# An antibody Fv against a Bradyrhizobium KOW domain-containing protein

The binder covers a patch of loops and short strands on a KOW domain-containing protein from Bradyrhizobium. This surface offers exposed backbone, hydrophobic side chains and scattered charges.

Target sequence: MPVDEPIFQIGDRVHLSELGTSRLKKAPAKTGRVVGAGKASKLAFRVLFDGMKTPVSLHQSYLELDNGKP

Starting Fv: VH: QVQLVQSGAEVKKPGSSVKVSCKASGYTFTDYAISWVRQAPGQGLEWIGGILPAYDASNYNAKFQGRVTITVDKSTTTAYMELSSLRSEDTAVYFCARNNLRTPLSILDVWGQGTTVTVSS VL: DIQMTQSPSSLSASVGDRVTITCKASQSINNYLAWYQQKPGKAPKFLIYADNSRASGVPDRFSGSGSGTDFTLTISSLQPEDFATYFCQQLRSSPRTFGQGTKLEIK

Nothing here is measured: the structures and the effects on binding are all computed predictions. Residues are numbered sequentially along each chain, without an antibody numbering scheme.

At the start, CDR-L3 lies along target Pro6, Ile7 and Gln9, CDR-H2 covers target Ile10 and Val35, and CDR-H3 reaches target Arg33 and Asn67. Each trial alters the working design, the best so far, and is compared with it.

## CDR-L1 and the loops around the target's N-terminal stretch

In trial 1, light-chain Q27L appears to have little effect on predicted binding. The glutamine rests against target Pro2 and hydrogen-bonds to Glu5, whereas leucine only grazes target Met1. Those peripheral contacts seem dispensable, and the starting Fv remains the working design.

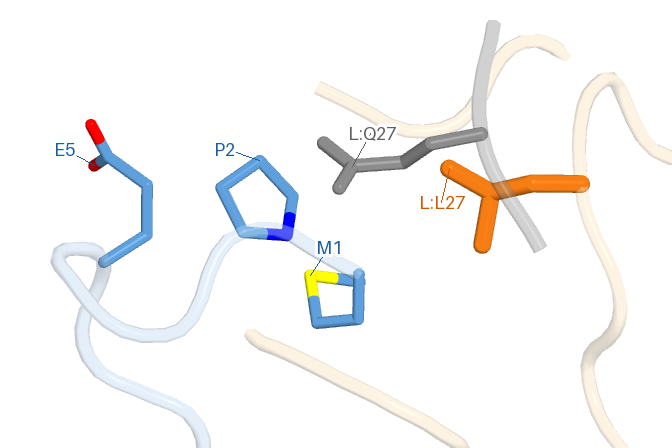
Light-chain Q27L beside target Met1, Pro2 and Glu5, with the old side chain gray, the new one orange and the target blue. Dashes in these pictures mark polar contacts in a single prediction; the text counts only contacts that most of the models share.

Trial 2 combines heavy-chain I107A with light-chain R92Y, and the predicted hold is far looser. Heavy-chain Ile107 has no consistent target contact, while light-chain Arg92 lies against target Met1 and Ile7. The variant cannot be placed reliably, so neither substitution can be singled out, and both are dropped.

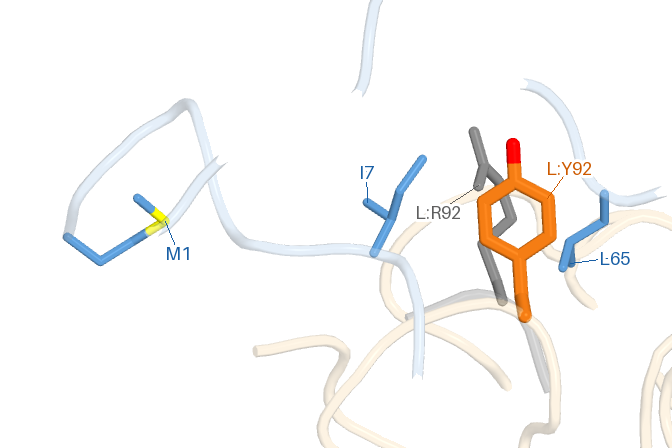
Light-chain R92Y with target Met1, Ile7 and Leu65.

For trial 3, the model says light-chain S28L leaves the interface essentially intact. Neither serine nor leucine steadily reaches the target, so the added hydrophobic surface presumably has nothing to bury against. Serine stays.

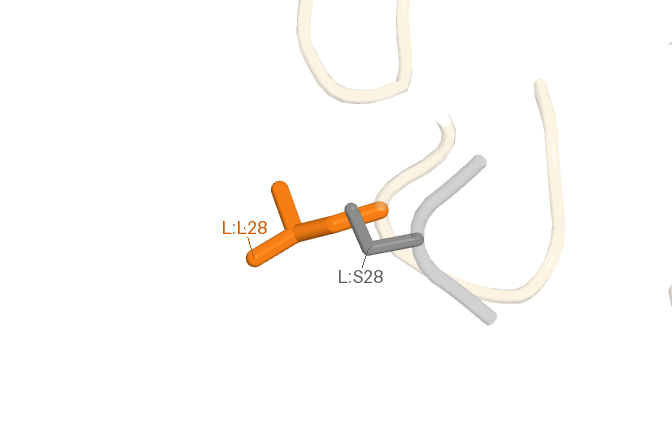
Light-chain S28L, with no target residue near enough to draw.

With heavy-chain L52R and L101D in trial 4, the binder is predicted to bind far worse. Both leucines touch target Gly11, with the first also against Ile10 and the second against Arg33. No dependable pose emerges, and the pair is discarded. Burying charges in place of leucines may be costly, even with a target arginine near the aspartate.

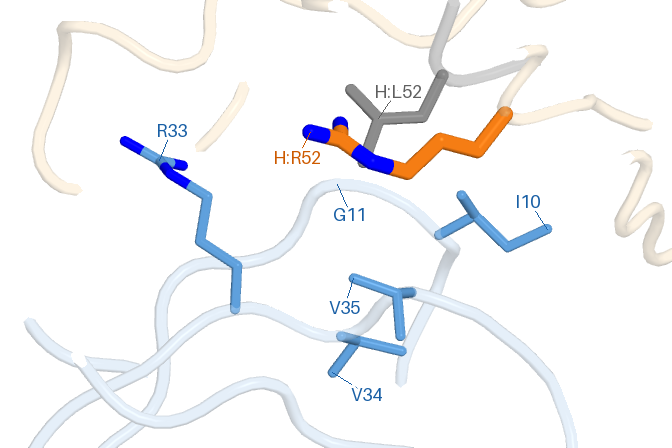
Heavy-chain L52R with target Ile10, Gly11, Arg33 and Val35.

## CDR-L3 and its heavy-chain neighbours

In trial 5, light-chain R92K and S94D appear to impair predicted binding severely. Light-chain Arg92 contacts target Met1 and Ile7, while light-chain Ser94 pairs its backbone with target Pro6 and Ile7 and hydrogen-bonds to Gln9. A carboxylate may suit that close network poorly, though the variant's placement is too uncertain to tell. Neither substitution is kept.

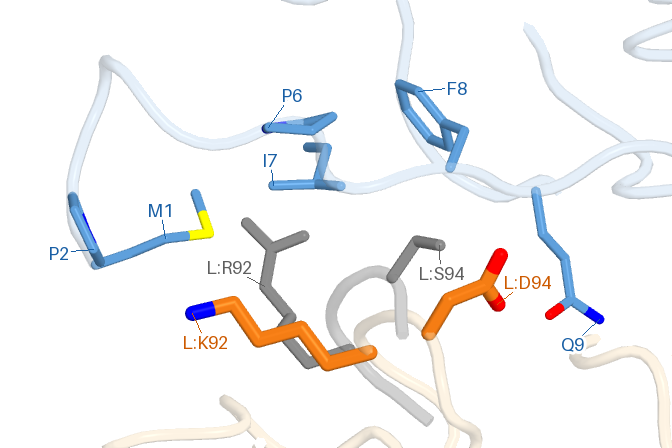
Light-chain S94D and R92K with target Met1, Pro6, Ile7 and Gln9.

Trial 6 brings heavy-chain L101Q and light-chain S94W, and the modelled hold is looser. It swaps the leucine on target Gly11 and Arg33 for a polar residue, and the serine beside Gln9 for a bulky ring. Either could be responsible, and there is no trustworthy pose to inspect. The working design stands.

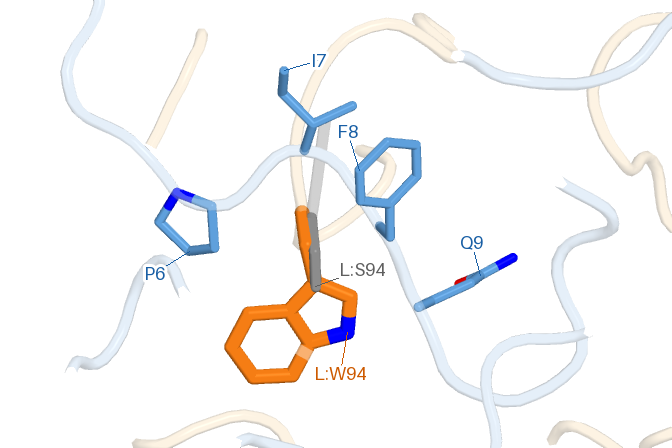
Light-chain S94W with target Pro6, Ile7, Phe8 and Gln9.

In trial 7, the model says heavy-chain S58T leaves the interface about as strong as before. Serine and threonine both just brush target Ile10. Heavy-chain Asn59 gains a hydrogen bond to the backbone of target Ile10, and the backbone of heavy-chain Leu101 gains one to target Arg33. These bring no clear benefit, and the substitution is left behind.

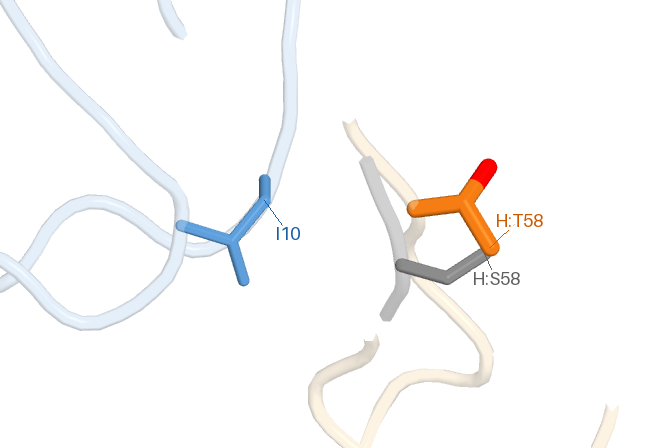
Heavy-chain S58T beside target Ile10.

As for light-chain R92K and S93D in trial 8, the binder ends up with better predicted binding. Lysine gives up the arginine's packing and only skims target Ile7 and Leu65. Aspartate settles against target Ile7, which the serine merely grazed, and light-chain Ser94 now rests there too.

The heavy-chain hydrogen bonds of trial 7 reappear, but they were not enough there, so closer seating on target Ile7 is a likelier explanation. Neither substitution is tested alone, and both enter the working design.

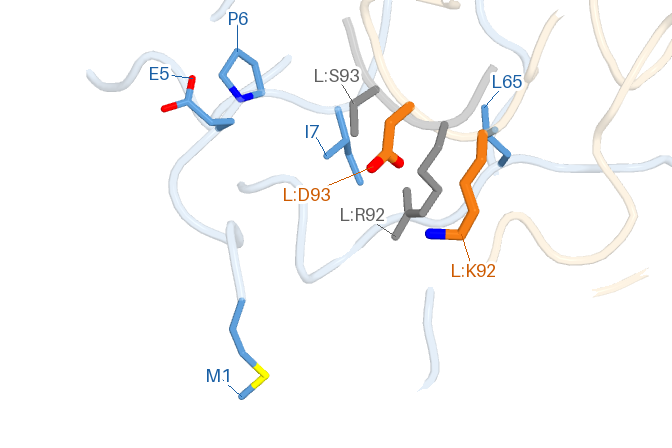
Light-chain R92K and S93D with target Met1, Glu5, Pro6, Ile7 and Leu65.

## CDR-H2 over target Ile10 and Val35

In trial 9, heavy-chain L52T appears to impair modelled binding. Leucine spans target Ile10 and Val35; threonine keeps Val35 and hydrogen-bonds to its backbone, but leaves Ile10. New contacts form with target Arg33, Ala37 and Pro55, while heavy-chain Ala57 loses target Ile10 and light-chain Arg96 loses its bond to the backbone of target Ile7. Covering Ile10 may matter more than adding polar contacts, and leucine stays.

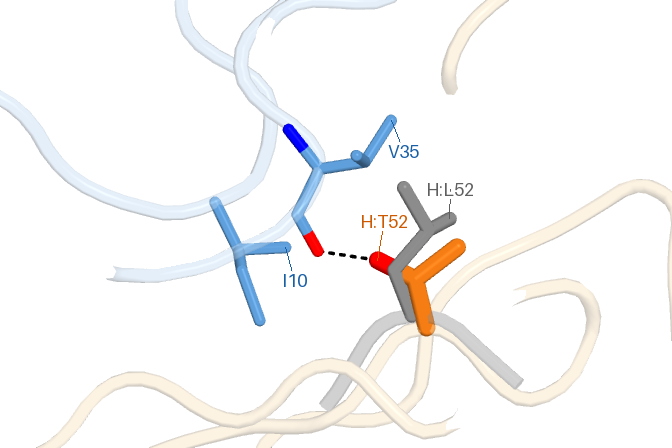
Heavy-chain L52T with target Ile10 and Val35, the old binder laid onto the new pose.

Trial 10 pairs heavy-chain Y55R with N59Y, and the expected hold is much looser. Heavy-chain Tyr55 lies on target Val35 and Leu48, while heavy-chain Asn59 fits against target Gln9 and Ile10 and bonds to the latter's backbone. The rejected variant has no reliable pose. Charge on a hydrophobic patch, or a ring replacing a compact amide, could each contribute.

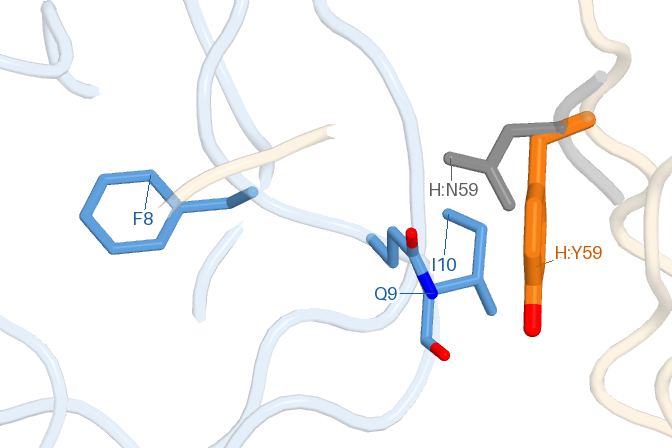
Heavy-chain N59Y with target Phe8, Gln9 and Ile10, the variant laid onto the earlier design's pose.

For trial 11, the model says heavy-chain L52V and N59F greatly weaken the interface. Valine has less reach than the leucine bridging target Ile10 and Val35, and phenylalanine cannot reproduce the asparagine's side-chain hydrogen bond. Without a credible pose these remain inferences, and neither substitution is retained.

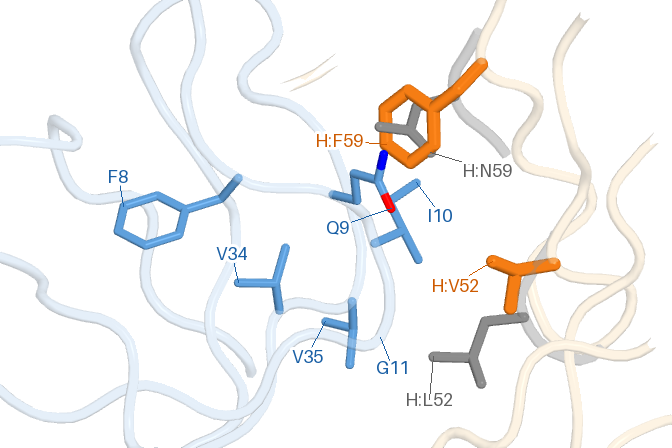
Heavy-chain N59F and L52V with target Gln9, Ile10, Gly11 and Val35.

## CDR-L3 at target Gln9

With light-chain S94V in trial 12, the binder is expected to bind worse. Valine contacts target Ile7, Phe8 and Gln9, but lacks the serine's hydrogen bond to Gln9 and backbone pairing with Ile7. Bonds from heavy-chain Asn59 to target Ile10 and from light-chain Arg96 to target Gln9 also vanish. Serine is kept, its small hydroxyl-bearing side chain apparently supporting a wider network.

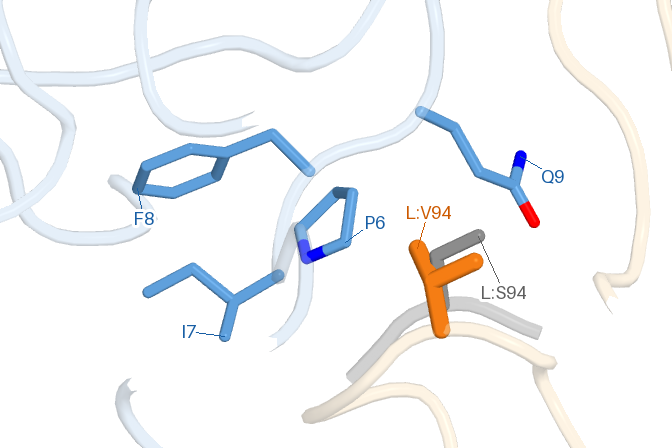
Light-chain S94V with target Pro6, Ile7, Phe8 and Gln9.

In trial 13, light-chain P95N appears to reduce predicted binding. Proline hardly meets target Gln9, and asparagine makes no lasting contact. Next door, light-chain Ser94 trades its packing and side-chain bond with target Gln9 for backbone-mediated bonds to Pro6 and Gln9, and light-chain Arg96 loses its bond to target Ile7. The proline, which stays, probably holds the loop in shape.

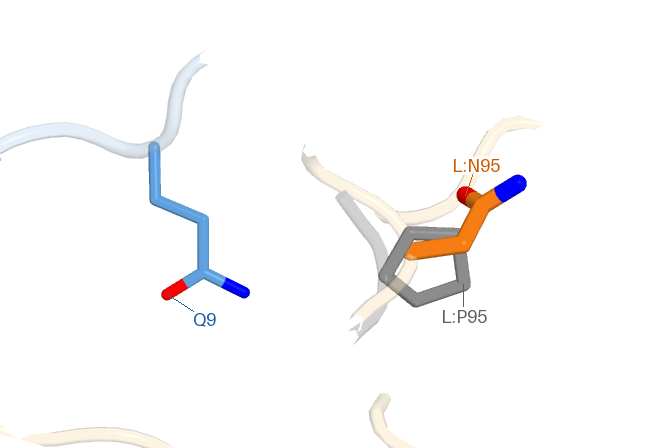
Light-chain P95N beside target Gln9.

## Around target Ile10 and the neighbouring strand

Trial 14 makes heavy-chain N59V, and the computed hold is far looser. Asparagine bonds to the backbone of target Ile10, which valine's branched, nonpolar side chain cannot do, and the variant finds no convincing placement. This lone substitution suggests that the amide's shape and bonding matter, so asparagine remains.

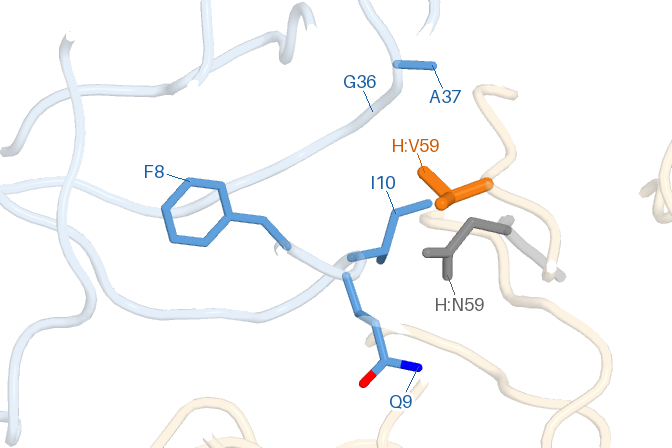
Heavy-chain N59V with target Phe8, Gln9, Ile10, Gly36 and Ala37.

In trial 15, the model says heavy-chain A57F strengthens the interface. Alanine reaches only target Ile10; phenylalanine keeps that contact and extends across Val34, Val35, Gly36 and Ala37. Covering this nonpolar strand seems to outweigh what is lost: packing of heavy-chain Asn59 on target Ile10 and heavy-chain Leu101 on target Arg33, and the bond from light-chain Arg96 to target Ile7. The substitution joins the working design.

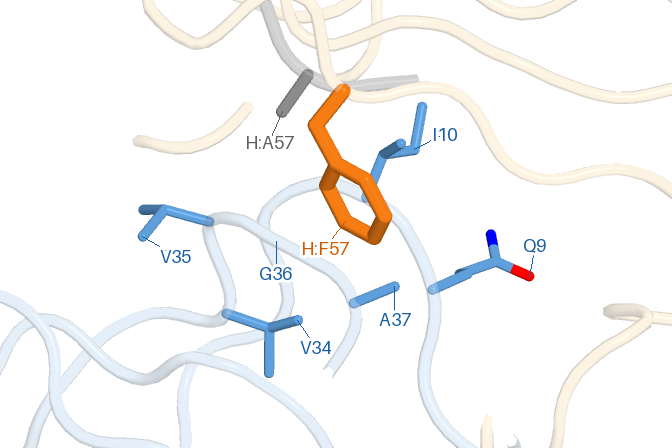
Heavy-chain A57F with target Ile10, Val34, Val35, Gly36 and Ala37.

As for heavy-chain S35W and light-chain S94Y in trial 16, predicted binding ends up far worse. The heavy-chain serine lightly touches target Ile10, and the light-chain serine bonds to target Ile7 and Gln9. Large rings may crowd either site, but no reliable pose shows how. Both are discarded.

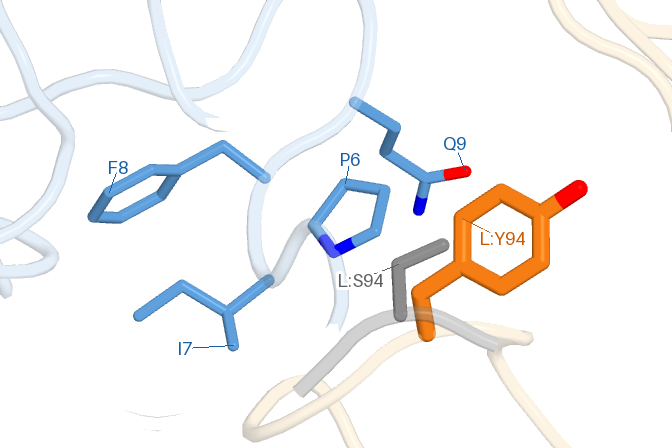
Light-chain S94Y with target Pro6, Ile7, Phe8 and Gln9.

## The whole interface

The best design comes from trial 15 and carries light-chain R92K and S93D with heavy-chain A57F. It is predicted to bind far better than the start, although confidence in its modelled interface is only moderate.

Final Fv: VH: QVQLVQSGAEVKKPGSSVKVSCKASGYTFTDYAISWVRQAPGQGLEWIGGILPAYDFSNYNAKFQGRVTITVDKSTTTAYMELSSLRSEDTAVYFCARNNLRTPLSILDVWGQGTTVTVSS VL: DIQMTQSPSSLSASVGDRVTITCKASQSINNYLAWYQQKPGKAPKFLIYADNSRASGVPDRFSGSGSGTDFTLTISSLQPEDFATYFCQQLKDSPRTFGQGTKLEIK

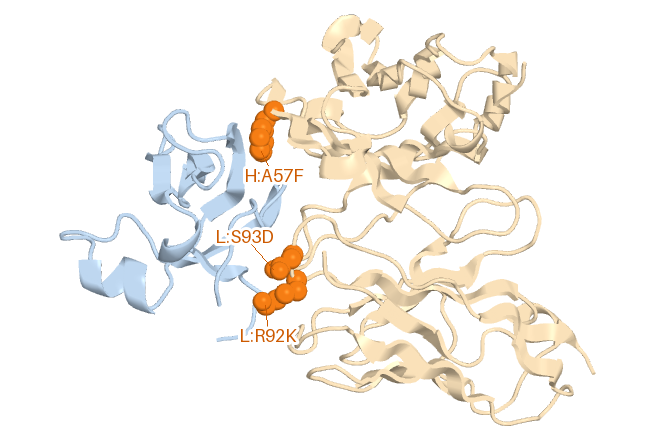
The final complex, with the target pale blue, the binder pale orange and side chains that differ from the start as orange spheres.

The predictions favor hydrophobic cover over target Ile10 and the strand from Val34 to Ala37, supplied by heavy-chain Leu52 and an aromatic ring at heavy-chain position 57. Beside it they favor compact hydrogen-bonding residues: heavy-chain Asn59 against the backbone of target Phe8 and Ile10, and light-chain Ser94 against target Ile7 and Gln9, probably braced by light-chain Pro95. Light-chain Lys92 and Asp93 are favored as a pair.

Heavy-chain Trp47 on target Gln9 and the salt bridge from light-chain Arg96 to target Asp12 appear in both the starting and final designs, but are untested. Heavy-chain Tyr55 and Leu101 are changed only in pairs, so their individual importance is uncertain.

The models disfavor replacing heavy-chain Asn59 or light-chain Ser94 with hydrophobic or bulky residues, and every variant that shortens or charges heavy-chain Leu52 fares worse. Leucine at the CDR-L1 edge offers no predicted gain.